# Editing a minibinder against an Oscillibacter DUF5348 protein

The target is a DUF5348 domain-containing protein from Oscillibacter.

Target sequence: MREGILIPDMQSGRADIHFSSDDCYGGLHCGTTMDIWLNEQWVPTRIEMDSRGWFLVGVQIETLWGQRVRIRW

Starting binder: QERLERLKRLFDEYAREHGLDEVARNFRRIAEIVTSPKILLYVILSNLFEVSGGSRSFLRLLRELLRVVPDDSDVREVVEAYIRRA

Structure prediction before any mutation:
Amino acid sequence: MREGILIPDMQSGRADIHFSSDDCYGGLHCGTTMDIWLNEQWVPTRIEMDSRGWFLVGVQIETLWGQRVRIRW
Amino acid sequence: QERLERLKRLFDEYAREHGLDEVARNFRRIAEIVTSPKILLYVILSNLFEVSGGSRSFLRLLRELLRVVPDDSDVREVVEAYIRRA
Repeated sequence: MREGILIPDMQSGRADIHFSSDDCYGGLHCGTTMDIWLNEQWVPTRIEMDSRGWFLVGVQIETLWGQRVRIRW
Repeated sequence: QERLERLKRLFDEYAREHGLDEVARNFRRIAEIVTSPKILLYVILSNLFEVSGGSRSFLRLLRELLRVVPDDSDVREVVEAYIRRA
């Protein structure tokens, strides 16, 4: 799995993961699974989109963008 | 680096002024990890846009940012994109 930062993609309107300098996952889809780093542990989750925007299922976070995540790439 | 520090101060001051302490803490954490000014702006502006909803104070911040960033930078394009969305 590869670790990165959850970011918005301004061009596509999709979510993405920034890994390093110019290296990104390449656009997330609804249902894409990942782990989020919360309270000093990796918590499995899934990204989805609804009328209010992108969100992570089953986790309580106040801000989405900038969260530390890891994904099978 | 001097530009990055100006950006950090401006966002931190905006967040404090508007009671957005969690956004400010998140930005400071991310800034320790991400060194690209463009990616940092994408993250912080997206978070601020989601909580501010295109308010007049957010538009005022965006205009202040345009005065600080160089005319020929990728950072300017990001700020201008958010002004168009508001």

All structures and binding outcomes here are computed rather than measured, and would need confirming by experiment.

## Y42E+R85K

Q: Does Y42E+R85K in the binder sacrifice binding strength?

A: Yes, predicted strength falls. The starting binder's Tyr42 and Arg85 both rest against target Met10. Glutamate may suit that greasy side chain poorly, but the variant cannot be placed reliably, so its contacts are unknown.

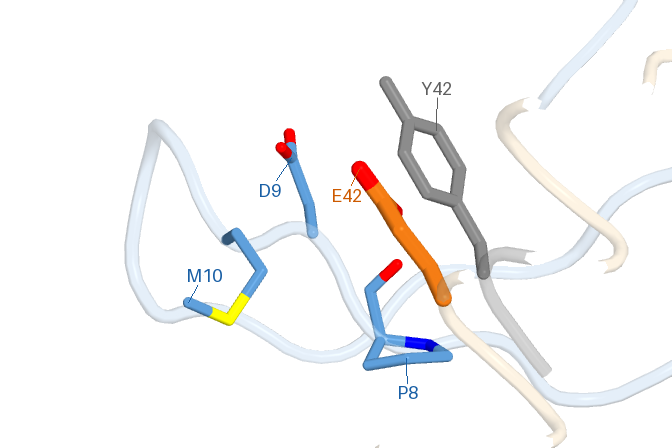
Y42E near target Pro8, Asp9 and Met10, with the old side chain gray, the new one orange and target residues blue. Dashes in these pictures mark polar contacts in a single prediction; the discussion ignores those that don't recur across predictions.

## Y42R+E50R

Q: Does Y42R+E50R hold the target more tightly?

A: Seemingly not; its modelled grip stays similar, and the starting design stands. Binder position 42 trades contact with target Met10 for a hydrogen bond to target Pro8's backbone. Position 50 gives up its hydrogen bond to target Trp65, instead bonding to the target's Trp54 backbone and touching its Leu64. Gains and losses may cancel.

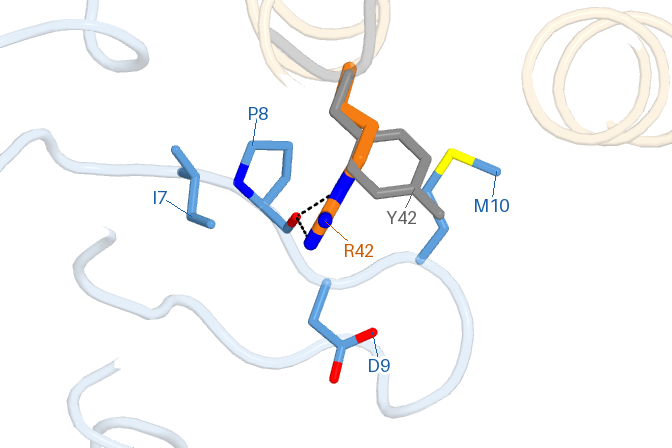
Y42R beside target Ile7, Pro8, Asp9 and Met10.

## Y42I+A81M

Q: Is it correct that Y42I+A81M outperforms the running best?

A: Correct; it is predicted to bind better, and both edits carry forward. Binder Ile42 meets target Pro8 instead of Met10, while binder Met81 reaches that methionine, where alanine had no lasting contact. The pair plausibly covers more nonpolar surface, though neither edit can take sole credit.

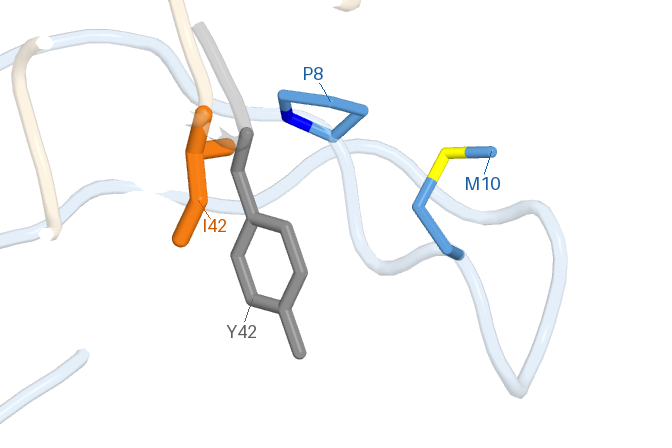
Y42I with target Pro8 and Met10.

## E22A+N26A

Q: Would you keep E22A+N26A or drop it?

A: Keep it; predicted binding improves. Binder Ala22 still touches target Glu62 but no longer sets a negative charge beside it, and binder Arg25 gains a salt bridge to that glutamate. Binder Ala26 leans on target Thr63, replacing a hydrogen bond. Better charge matching is a likely contributor.

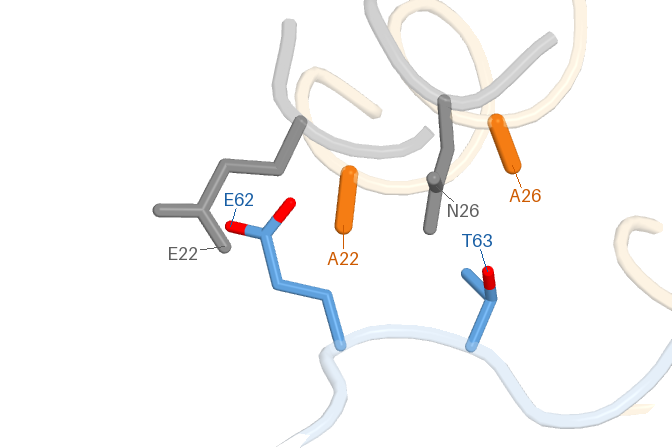
E22A and N26A with target Glu62 and Thr63.

## N47W+E50F

Q: Does N47W+E50F enhance binding?

A: No, computed binding drops sharply, and no dependable bound arrangement emerges. In the running best, binder Asn47 and Glu50 both hydrogen-bond to target Trp65, the asparagine to its backbone. Bulky aromatic rings probably cannot reproduce those bonds and may crowd the loop.

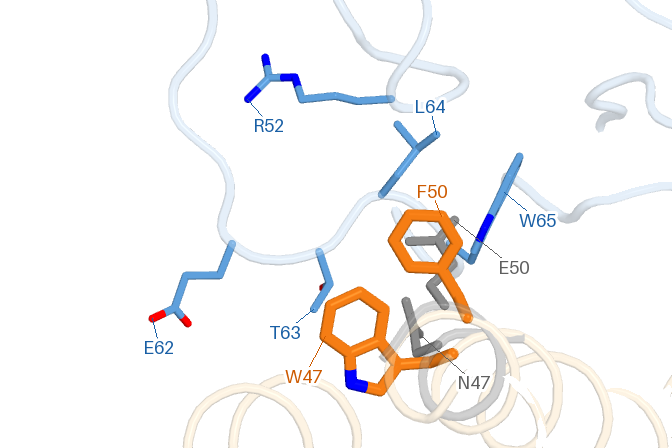
N47W+E50F laid onto the earlier design's pose, near target Arg52, Thr63, Leu64 and Trp65.

## I39Q+R85N

Q: Your call on I39Q+R85N: keep, cut or indifferent?

A: Cut; predicted binding is far worse. Binder position 39 leaves target His18, touching the target's Ile7 and hydrogen-bonding to its Ser20 backbone. The shorter binder Asn85 still meets target Met10 but loses arginine's hydrogen bond to that backbone. The new contacts apparently fail to repay the losses.

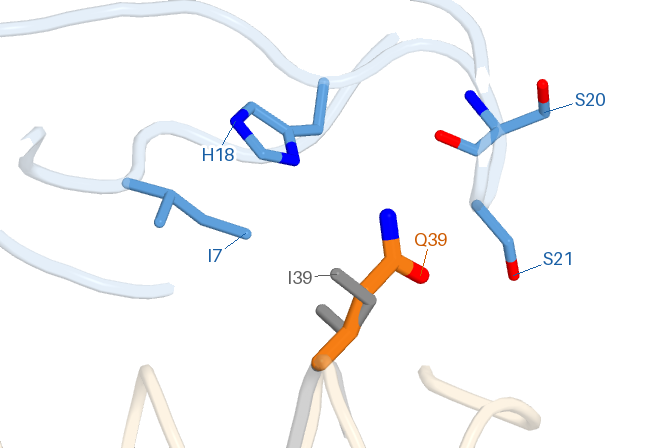
I39Q among target Ile7, His18, Ser20 and Ser21.

## I30Y+I33M

Q: Does I30Y+I33M give up binding strength?

A: Yes, it is expected to bind more weakly. Binder Tyr30 lies against target Gly66 as isoleucine did, while position 33 shifts from target Ile5 to target Arg68. Separating two well-matched isoleucines may be the cost, though tyrosine's bulk could also matter.

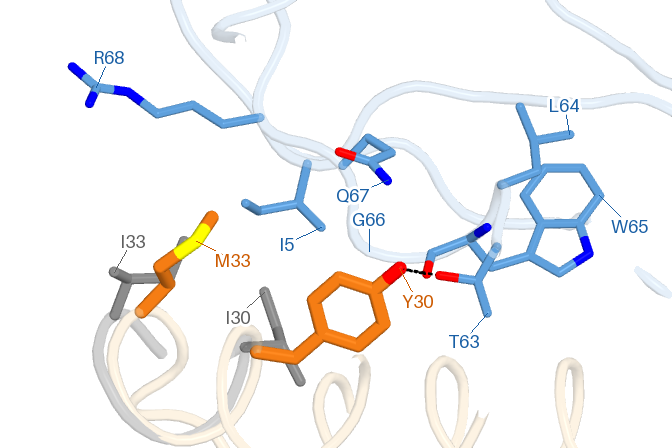
I30Y and I33M near target Ile5, Gly66 and Arg68.

## N47Y+Y82W

Q: Does N47Y+Y82W grip the target more firmly?

A: Seemingly not; its modelled grip loosens greatly. Binder Tyr47 gains a hydrogen bond to target Glu62 but loses asparagine's packing and backbone bond with target Trp65. Binder Trp82 retains contact with target Met10. Binder Ala22, Ala26 and Ile42 each lose a contact, suggesting that the larger rings disturb the wider fit.

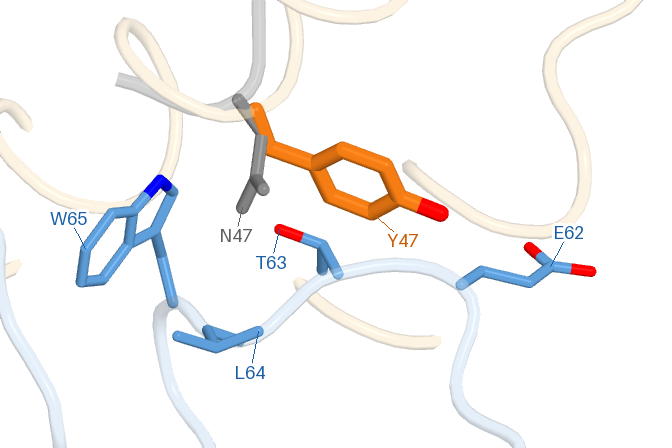
N47Y beside target Glu62, Thr63, Leu64 and Trp65.

## L7V+V34T

Q: Is it fair to say that L7V+V34T beats the running best?

A: It is; predicted binding improves, and both edits stay. Binder position 7 has no stable target contact before or after, and binder Thr34, in a loop, touches target Ile5 as valine did. Binder Ile39 now reaches that isoleucine too, so subtle repacking may be responsible.

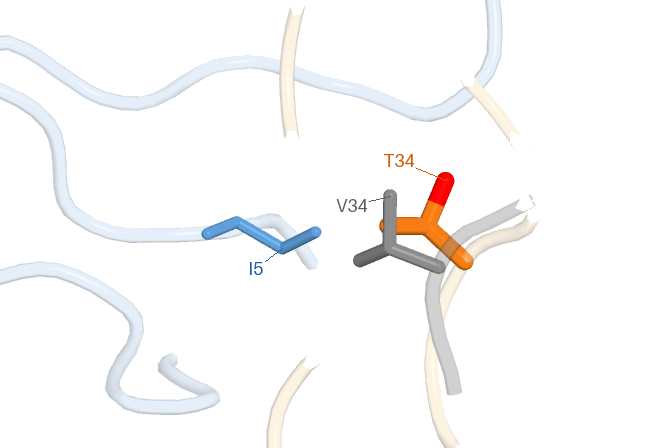
V34T next to target Ile5.

## R25N+V43F

Q: Should we keep R25N+V43F or drop it?

A: Drop it; expected binding suffers badly, and the variant's placement is uncertain. Asparagine cannot form binder Arg25's salt bridge with target Glu62. Binder Val43 sits against target Gly66, close to the backbone, where a phenyl ring may not fit.

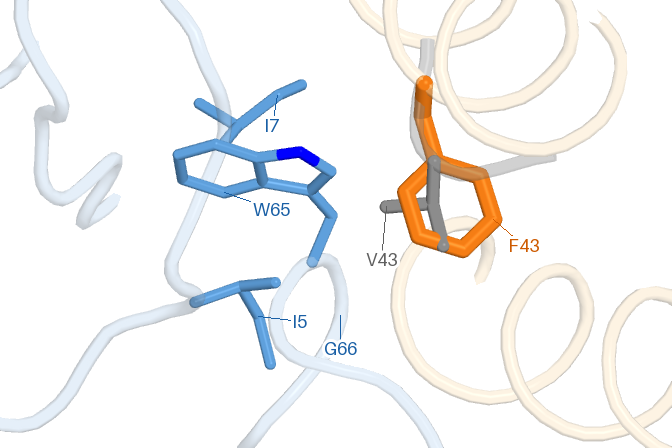
V43F with target Ile5, Ile7, Trp65 and Gly66.

## R25Q+Y82F

Q: Does R25Q+Y82F strengthen binding?

A: No, it greatly reduces predicted binding. Binder Gln25 loses the salt bridge to target Glu62 and finds no lasting partner, while binder Phe82 still touches target Met10. The bridge is the likelier explanation, though tyrosine's missing hydroxyl is not tested separately.

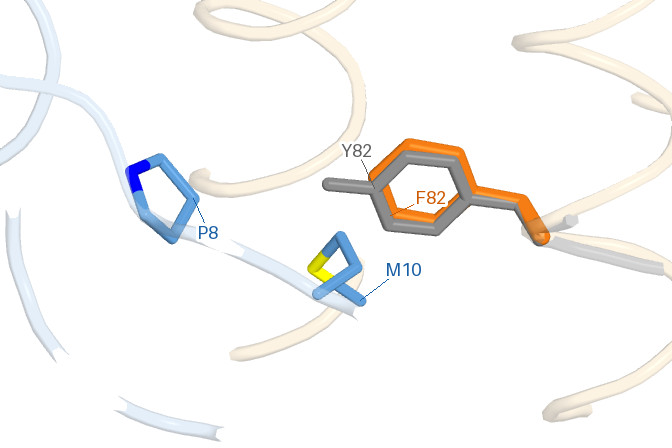
Y82F near target Pro8 and Met10.

## A22T+I39D

Q: Keep, cut or indifferent on A22T+I39D?

A: Cut; computed binding worsens steeply. Binder Thr22 remains against target Glu62. Binder Asp39 exchanges target Ile5 for Ile7 and adds a hydrogen bond to target His18. Drawing a charge out of water into these hydrophobic surroundings probably costs more than the bond returns.

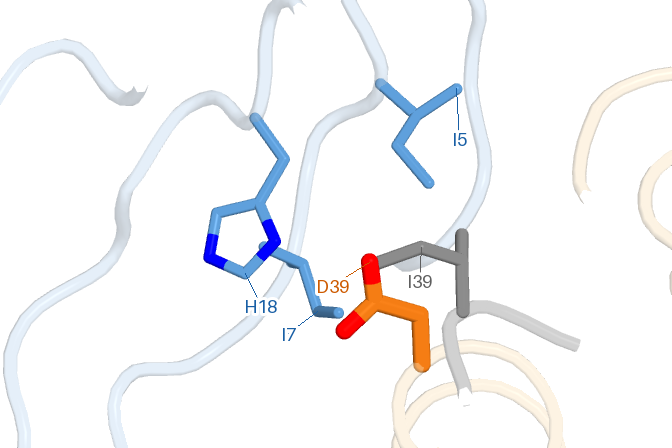
I39D among target Ile5, Ile7 and His18.

## I33R+M81I

Q: Does I33R+M81I sacrifice binding strength?

A: Yes, modelled strength declines. Binder Arg33 forms a salt bridge with target Glu3, but abandons target Ile5 and approaches the positive target Arg68. Binder Ile30 loses target Gly66, while binder Ile81 maintains contact with target Met10. Repulsion and lost packing may outweigh the bridge.

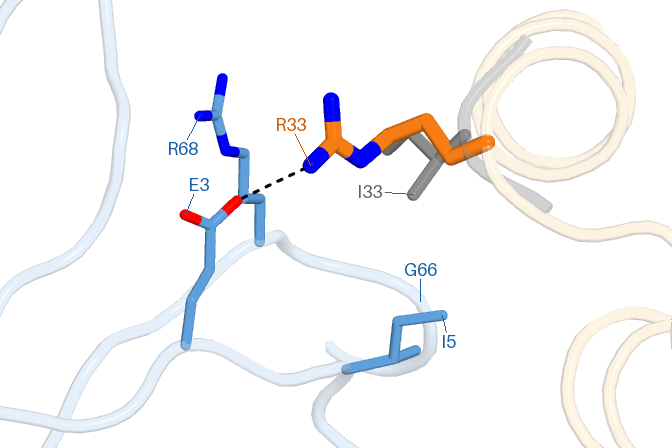
I33R with target Glu3, Ile5, Gly66 and Arg68.

## S52Q+E77R

Q: Does S52Q+E77R hold on more tightly?

A: Seemingly yes; predicted binding improves, making this the running best. Neither binder position, on helices 3 and 5 respectively, consistently touches the target before or after. The contacts do not explain the gain.

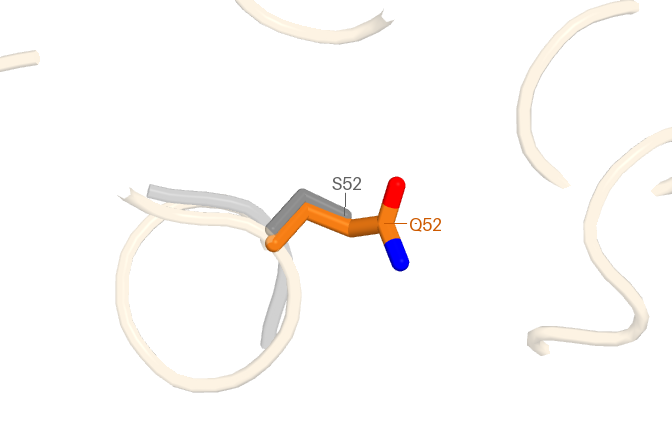
S52Q, with no target residue near enough to draw.

## L10I+V51L

Q: Is it correct that L10I+V51L outperforms the running best?

A: Incorrect; it is predicted to underperform. These conservative edits in binder helices 1 and 3 neither make nor break a stable target contact, leaving the result unexplained. Altered packing within the binder is one possibility.

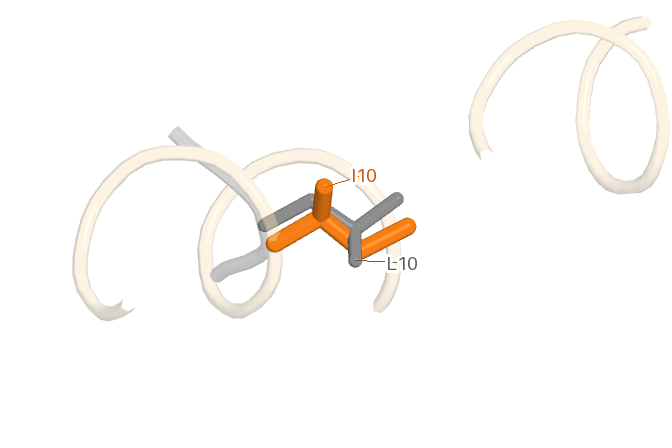
L10I, with no target residue close enough to show.

## A22N+S46P

Q: Would you keep A22N+S46P or drop it?

A: Drop it; expected binding is much poorer. Binder Asn22 touches target Thr63 as well as Glu62, and binder Pro46 retains serine's contacts with target Pro8 and Trp65. However, binder Thr34 and Ile39 both lose target Ile5. Proline lacks a backbone hydrogen-bond donor and may distort helix 3.

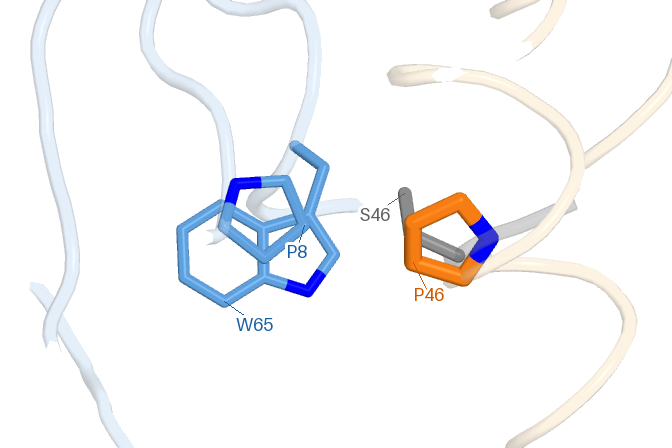
S46P beside target Pro8 and Trp65.

## What this target wants

The overall best design carries L7V+E22A+N26A+V34T+Y42I+S52Q+E77R+A81M. It is predicted to bind far better than the start, with a confidently modelled interface.

Final binder: QERLERVKRLFDEYAREHGLDAVARAFRRIAEITTSPKILLIVILSNLFEVQGGSRSFLRLLRELLRVVPDDSDVRRVVEMYIRRA

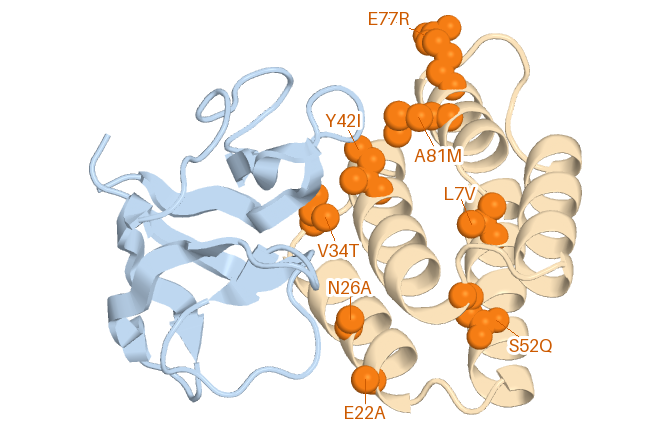
The final complex, with the target pale blue, the binder pale orange and side chains that differ from the start as orange spheres.

Because edits come in pairs, preferences at single positions are inferences. The predictions favor aliphatic side chains over the target's Ile5, Ile7, His18 and Gly66, supplied by binder Ile30, Ile33, Ile39, Ile42 and a compact Val43. Around target Met10, they favor the long or aromatic side chains of binder Met81, Tyr82 and Arg85, the last also bonding to its backbone.

Along the target loop from Glu62 to Trp65, they favor a positive binder Arg25, small neutral residues at binder positions 22 and 26, and the hydrogen bonds of binder Asn47 and Glu50.

They disfavor designs with aromatic bulk at binder position 43 or 47, polar or acidic residues at 39, long side chains at 33, a neutral residue at 25, or proline at 46. A new hydrogen bond or salt bridge is no assurance of better predicted binding when it displaces hydrophobic packing.